# Antibody replacements against a molybdopterin converting factor subunit

The target is the small subunit of molybdopterin converting factor from Pedobacter.

Target sequence: MEIELITFGKIVDFLPAQKIMLEDIPDTDGLKLYLEKSYPQLKTMKYKLALDQQMVQSNAQLKNNARIAIMPPFSGG

Starting antibody Fv, with heavy chain (HC) and light chain (LC) each numbered sequentially: VH: QVQLVQSGAEVKKPGASVKVSCKAFGYTFTDYLIHWVRQAPGQGLEWVGWIHPRTGITNYAQKFQGRVTMTRDTSISTAYMELSRLRSDDTAVYYCARGDLRRGTIDIWGQGTMVTVSS VL: DIQMTQSPSSVSASVGDRVTIACRASESDDESSNWYQQRPGKAPQLLIYAASKLQSGVPSRFSGSGSGTDFTLTINSLQPEDFATYYCQQSDFILWTFGGGTKLEIK

A model of the two together, with the target as the first chain:
Amino acid sequence: MEIELITFGKIVDFLPAQKIMLEDIPDTDGLKLYLEKSYPQLKTMKYKLALDQQMVQSNAQLKNNARIAIMPPFSGG
Amino acid sequence: QVQLVQSGAEVKKPGASVKVSCKAFGYTFTDYLIHWVRQAPGQGLEWVGWIHPRTGITNYAQKFQGRVTMTRDTSISTAYMELSRLRSDDTAVYYCARGDLRRGTIDIWGQGTMVTVSS
Amino acid sequence: DIQMTQSPSSVSASVGDRVTIACRASESDDESSNWYQQRPGKAPQLLIYAASKLQSGVPSRFSGSGSGTDFTLTINSLQPEDFATYYCQQSDFILWTFGGGTKLEIK
């Protein structure tokens, strides 16, 4: 499936906005693992995901053309 | 001189569509969001949505979902907002504004475009 | 979705006065709080970002403070050019919400 990824804050510096083709990654927990493997800087920082304008609080299913936003917390490092 | 220059005022009838343009100068157009914010006469600011010019990704306020379309042409550093099925309460000044992805701010505003919807 | 309550809706003050404008967000969920000034007939301008940081070129008589759900803008020693409408704004980068505005009028 294809997802649309947009990034904010300091994350913009190493992970530009892009479309990503995912194979066998059906949910946001799997996406986090994939992104941390591809972009190790995410492992050393706090960050949040949003799926289709909603902050991800627990594991959520992905659909083709899902919009994912990645952002650092404003209040923490 | 970082600035955003918008197209001129428009008068429309209910049921029509309007497309407002916003041309960017003095910065790398694809490095910042373009927000659209409207203000009805005598009223406050209302966020309509943003577009990410590099990718074309958009995000709209729920109130406008299904009626607004934001696009851009990166070759001329220009963003567009089209609002369809106009009604009288869409009468407002429509601003485009530059969004700083890193700070989470809206820092440069266009001059605004008055859209009047009347029968 | 964040709801913003801004108070007062208007305030009358004299040149030289100190004015405080309040903004309350419905949630305290790690969001940026910004303040904008809009002079009559003009586009808004960014004044304060990250609750308390002054945008470049903004006079030091403006200050912002607050955290969680409660934020304030303070203008010390009002000048004639400060008579304008002020908006608070919250964002989680994705969704953006403005307060209803506070009109600052000359007494």

All structures here are modelled and nothing is measured, so read every effect on binding as a prediction.

## 1. HC G104→I

The HC G104→I candidate is predicted to be a better binder than the starting design. Glycine at this CDR-H3 position only grazes target F74, whereas isoleucine rests against both target F8 and F74. HC R102 loses its contact with target G9, but placing a hydrophobic side chain beside those aromatic rings probably outweighs that. The replacement is carried forward.

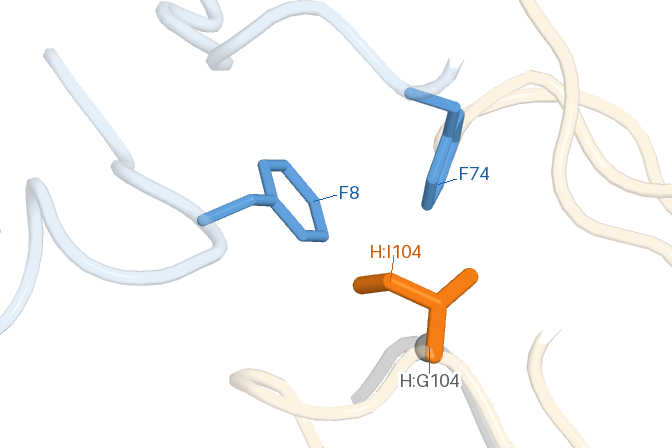
HC G104→I beside target F8 and F74, with the old residue in gray, the new one in orange and target residues in blue. Only one of the repeated predictions is pictured each time, with dashes for its possible hydrogen bonds; the description keeps to bonds found in a majority of the models.

## 2. HC I57→E and HC R102→K

Together, HC I57→E and HC R102→K are expected to leave complex formation about the same as for the best design so far. In CDR-H2, isoleucine touches target E4 and R67. Glutamate meets target I6 and forms a salt bridge with R67, but it also sits near the negative E4, so attraction and repulsion may cancel. In CDR-H3, lysine preserves arginine's contact with target V12 and its salt bridge to D13. Neither replacement is kept.

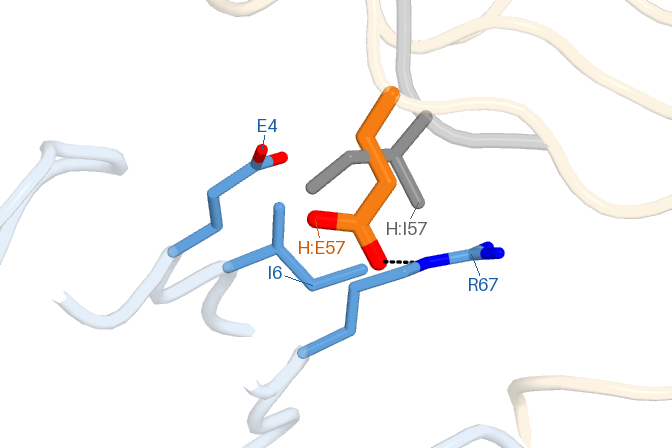
HC I57→E with target E4, I6 and R67.

## 3. LC F93→I

In the model, the LC F93→I candidate engages the target more strongly than the best design so far. This CDR-L3 phenylalanine lies against target F8, M71, P72 and F74, while isoleucine only brushes M71, so the local contacts do not explain the gain.

Elsewhere, HC H52 and T55 reach target A17 and HC Y60 gains a backbone hydrogen bond to target Q53, while LC D92 and I94 let go of target M55 and M71, respectively. The smaller side chain may let the antibody settle differently. The replacement is carried forward.

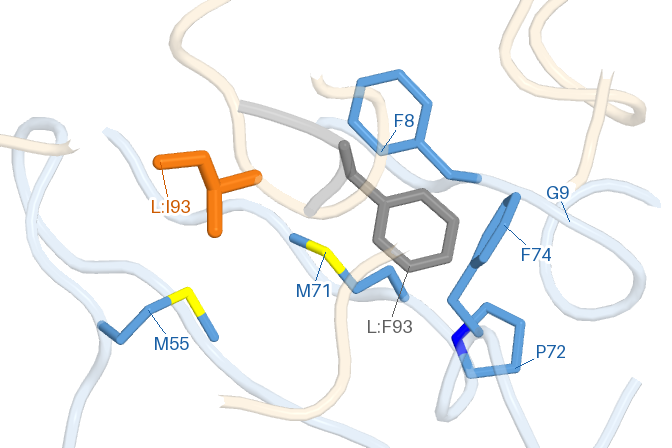
LC F93→I among target F8, M71, P72 and F74.

## 4. LC L95→H

LC L95→H leaves the predicted hold on the target looser than that of the best design so far. Leucine in CDR-L3 leans on target Q53, which histidine hardly reaches. The flat, more polar ring seems a poorer fit, and a new backbone hydrogen bond from LC D29 to target K48 apparently does not compensate. Leucine stays.

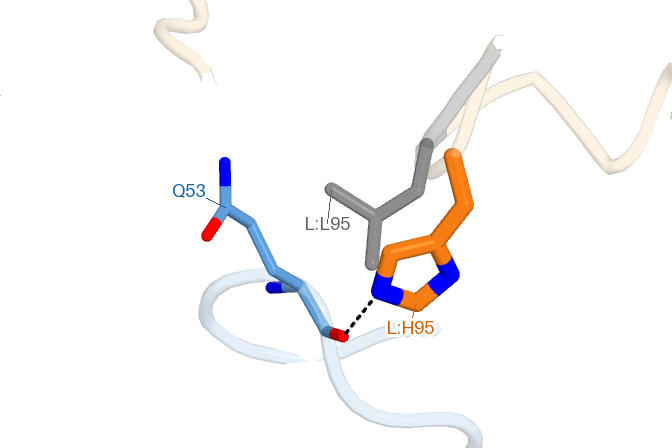
LC L95→H next to target Q53.

## 5. HC I57→V and LC E31→D

Against the best design so far, the candidate with HC I57→V and LC E31→D loses on predicted affinity. Valine trades isoleucine's contact with target E4 for I6 and R67, while either acid at LC 31, in CDR-L1, only skims target F74. The HC contacts with target A17 disappear, as does the bond from HC Y60 to target Q53. Those losses may matter, but neither replacement can be blamed alone, and both are dropped.

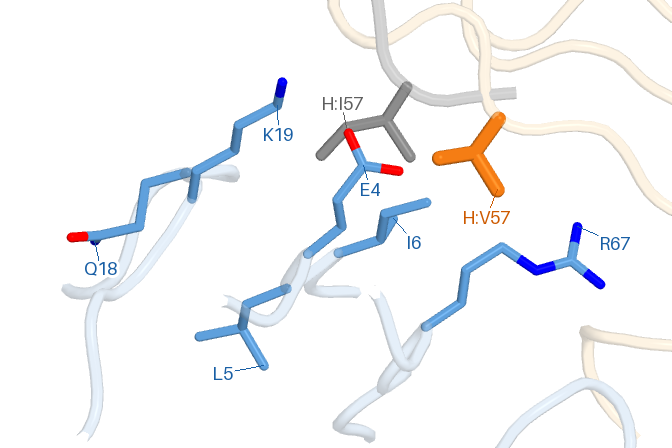
HC I57→V near target E4, I6 and R67.

## 6. HC I57→L

For HC I57→L, the computed call is far worse than the best design so far. Leucine touches target E4 just as isoleucine does, yet HC H52 and T55 leave target A17 and HC Y60 loses its bond to target Q53. The two side chains differ only in where they branch, which suggests that shape here influences how CDR-H2 sits. The contacts do not fully explain the size of the drop. Isoleucine stays.

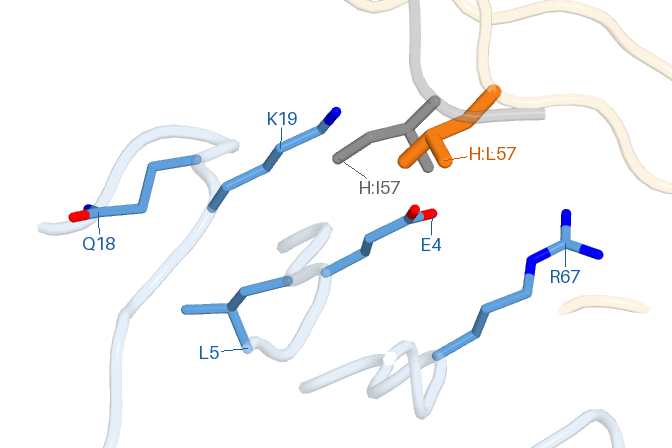
HC I57→L with target E4, L5, Q18, K19 and R67.

## 7. LC I94→Y

The LC I94→Y candidate is predicted to be about as good a binder as the best design so far. Isoleucine in CDR-L3 contacts target Q53, and the larger tyrosine adds A50, M55 and A69. Other contacts appear too, including LC I93 with target F74, but the HC loses its contacts with target A17 and the backbone bond from HC T58 to target R67. Gains and losses plausibly balance, and tyrosine is not kept.

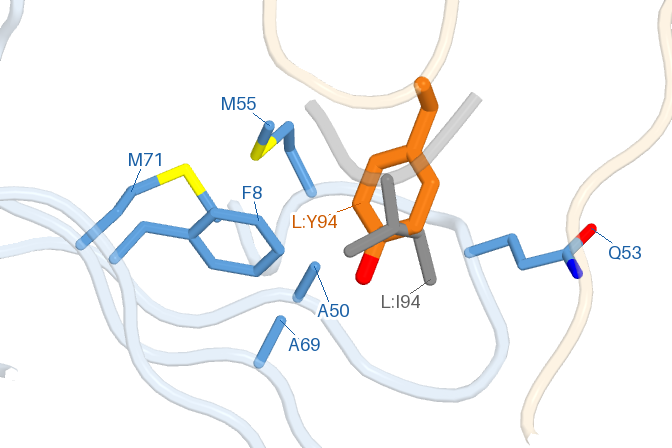
LC I94→Y among target A50, Q53, M55 and A69.

## 8. HC R102→N

HC R102→N is expected to strongly disfavor complex formation relative to the best design so far. Arginine lies along target V12 and pairs with D13 on a target helix. The asparagine candidate cannot be placed reliably on the target, so its contacts are unknown. A short, neutral side chain would presumably forfeit the salt bridge, which lysine preserves in candidate 2. Arginine stays.

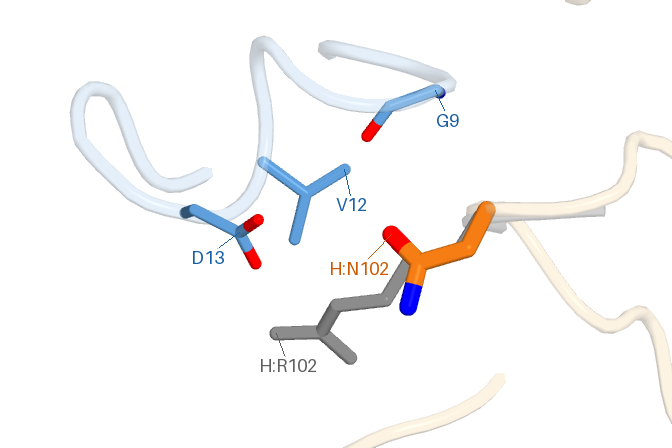
HC R102→N laid onto the earlier design's pose, with target G9, V12 and D13.

## 9. HC N59→R

As modelled, the HC N59→R candidate engages the target less strongly than the best design so far. Asparagine in CDR-H2 hydrogen bonds to target Q53. Arginine instead forms a salt bridge with target E4 and presses against the positive R67. The lost hydrogen bond and the neighboring like charge probably cost more than the new pairing returns. Asparagine stays.

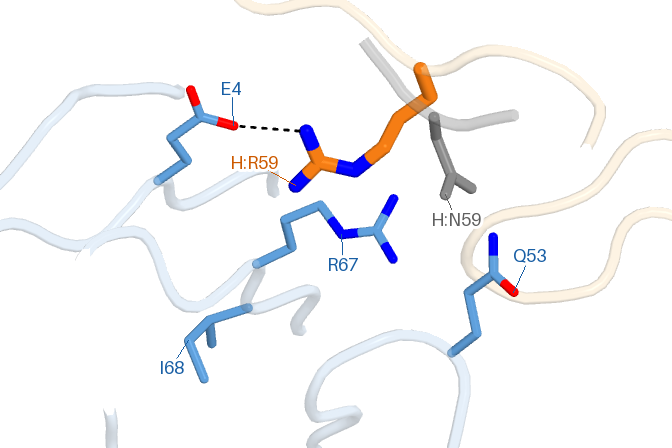
HC N59→R with target E4, Q53 and R67.

## 10. HC I57→P and LC S32→T

HC I57→P with LC S32→T loosens the predicted grip compared with the best design so far. Proline keeps the contact with target E4 and adds R67, while threonine in CDR-L1 meets target F74 as serine does. Despite gains that include a hydrogen bond from HC T55 to target E4, HC T55, Y60 and L101 lose their links to target A17, Q53 and I6, respectively. Proline may constrain its loop unfavorably, though the two effects cannot be separated. Both replacements are dropped.

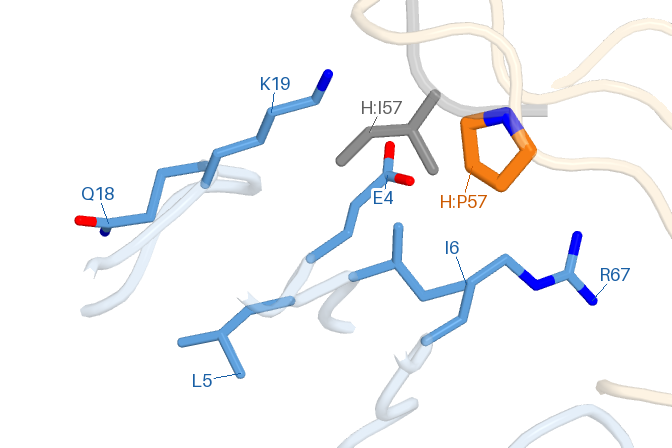
HC I57→P near target E4, I6 and R67.

## 11. LC D30→L

Against the best design so far, LC D30→L loses heavily on predicted affinity. This CDR-L1 aspartate forms a salt bridge with target K48, nestles against P73, F74 and S75, and hydrogen bonds to the backbone of F74 and S75. Leucine retains only a backbone hydrogen bond to target S75, and LC S32 comes away from target F74. Although LC E31 picks up bonds to target K48 and F74, a nonpolar side chain appears ill suited to this polar site. Aspartate stays.

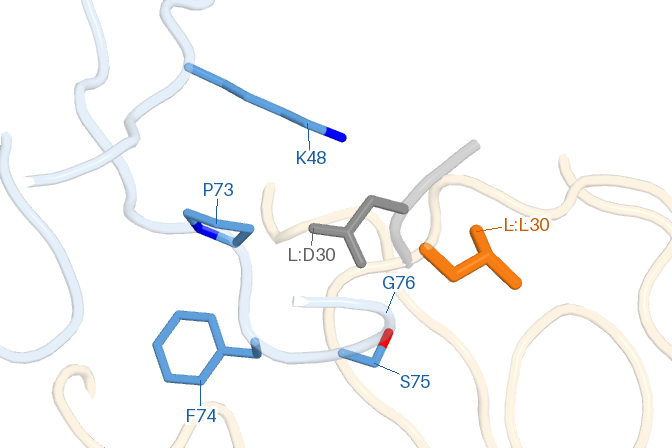
LC D30→L with target K48, P73, F74 and S75.

## 12. LC D29→F and LC D92→T

For LC D29→F with LC D92→T, the computed verdict is far worse than the best design so far. LC D29 in CDR-L1 lightly touches target M55 and Q57, while phenylalanine finds no lasting partner. In CDR-L3, LC D92 has no stable contact and threonine only grazes target M55 and M71. The HC links to target A17 and from HC Y60 to target Q53 vanish again, hinting at a wider shift that cannot be assigned to either replacement. Neither is kept.

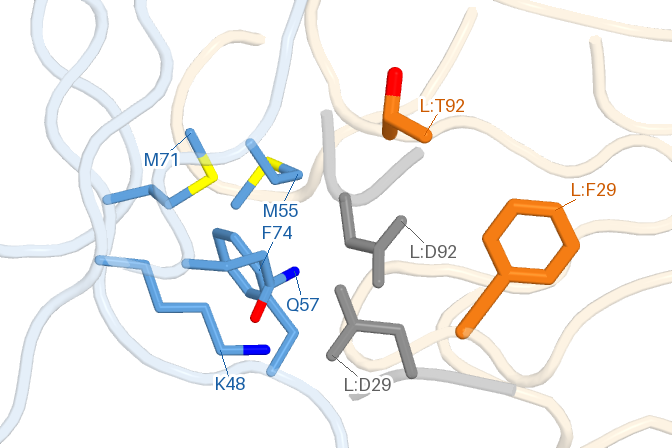
LC D29→F and LC D92→T with target M55, Q57 and M71.

## 13. HC T58→V and LC D92→F

The candidate with HC T58→V and LC D92→F is predicted to be a better binder than the best design so far. Valine in CDR-H2 keeps threonine's backbone hydrogen bond to target R67. Phenylalanine settles against target M55, where aspartate has no lasting contact, and LC D29 gains a backbone bond to target K48. An aromatic ring on methionine is a plausible source of the gain, but neither replacement is tested alone. Both are carried forward.

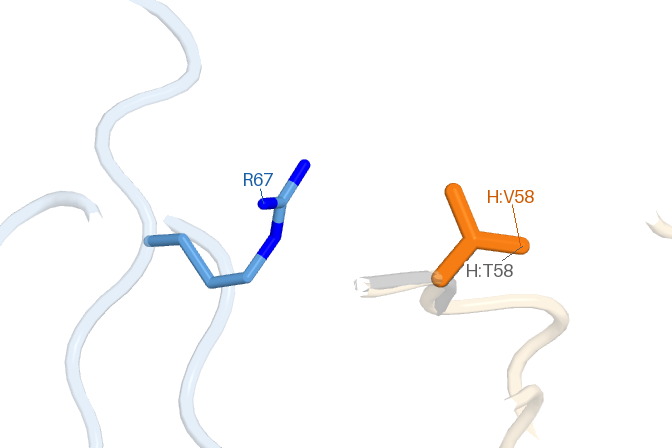
HC T58→V beside target R67.

## 14. LC I94→P

LC I94→P is expected to leave complex formation essentially unchanged from the best design so far. Isoleucine now touches target A50 and Q53, and proline keeps only Q53. Taken with the tyrosine result, this suggests a tolerant position where quite different side chains can maintain the Q53 contact. Isoleucine stays.

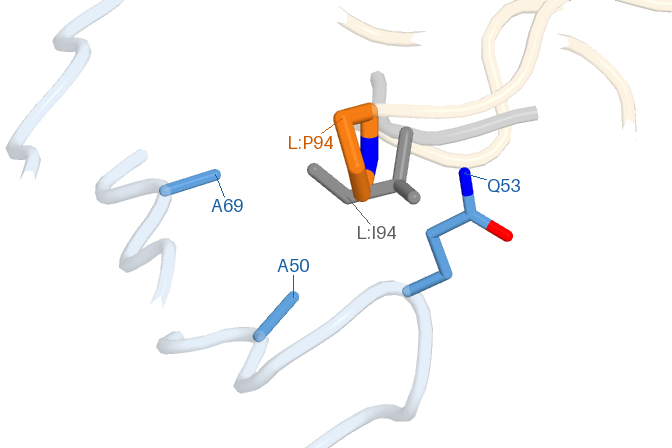
LC I94→P with target A50, Q53 and A69.

## 15. HC L101→I

The HC L101→I candidate is modelled as engaging the target less strongly than the best design so far. Both CDR-H3 residues touch target F8 and share a backbone-to-backbone hydrogen bond with target G9, but isoleucine exchanges the I6 contact for V12. Leucine, which branches farther from the backbone, may be better shaped to span I6 and F8 on the target strand. Leucine stays.

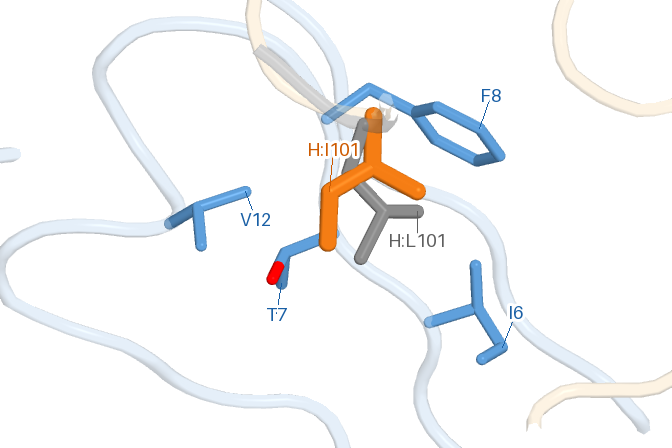
HC L101→I with target I6, F8 and V12.

## 16. LC D30→E

LC D30→E leaves the predicted hold about where it is in the best design so far. Aspartate hydrogen bonds to target K48, F74 and S75, while the longer glutamate only brushes K48, P73 and F74. LC D29 and L95 also lose their links to target K48 and Q53, respectively. The contacts do not explain the tie, though the contrast with leucine suggests that negative charge matters more here than exact geometry. Aspartate stays.

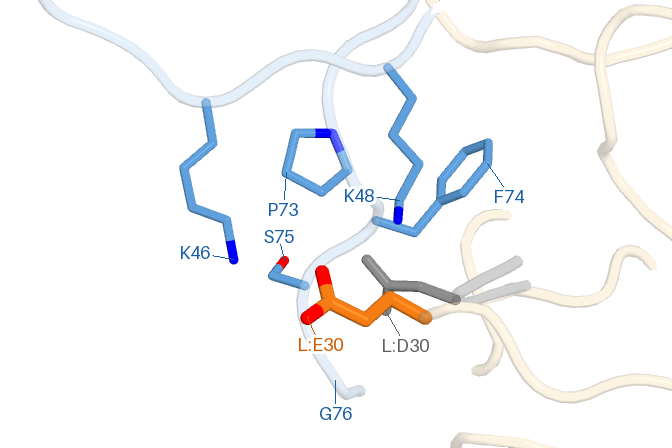
LC D30→E with target K48, P73, F74 and S75.

## The resulting design and what the target wants

The best design overall is candidate 13, which carries HC T58→V, HC G104→I, LC D92→F and LC F93→I. It is predicted to bind far better than the start, and its interface is modelled with confidence.

Final sequence: VH: QVQLVQSGAEVKKPGASVKVSCKAFGYTFTDYLIHWVRQAPGQGLEWVGWIHPRTGIVNYAQKFQGRVTMTRDTSISTAYMELSRLRSDDTAVYYCARGDLRRITIDIWGQGTMVTVSS VL: DIQMTQSPSSVSASVGDRVTIACRASESDDESSNWYQQRPGKAPQLLIYAASKLQSGVPSRFSGSGSGTDFTLTINSLQPEDFATYYCQQSFIILWTFGGGTKLEIK

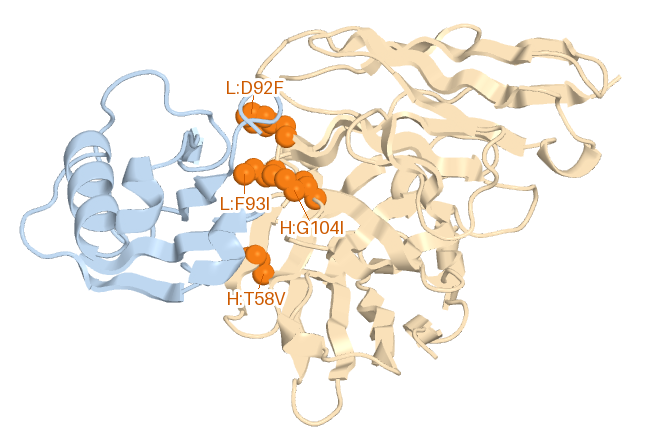
The whole final complex, with the target in pale blue, the binder in pale orange and side chains that differ from the start as orange spheres.

The predictions favor a hydrophobic center over target I6, F8, M55 and M71. That means leucine at HC 101 and isoleucine at HC 104 and LC 93, the last of which touches target F8, A69 and M71 in the final model. Phenylalanine at LC 92 is favored in combination with valine at HC 58.

Around that center, they favor a long, positive side chain at HC 102 facing target D13, and an acid at LC 30 near target K48 and the P73 to S75 loop. Target Q53 is best served by asparagine at HC 59 and leucine at LC 95 among the residues tried, while LC 94 accepts varied shapes.

The predictions argue against removing the charge at HC 102 or LC 30, or placing arginine at HC 59 beside target R67. They also warn against treating leucine and isoleucine as interchangeable: HC 57 prefers isoleucine, while HC 101 prefers leucine.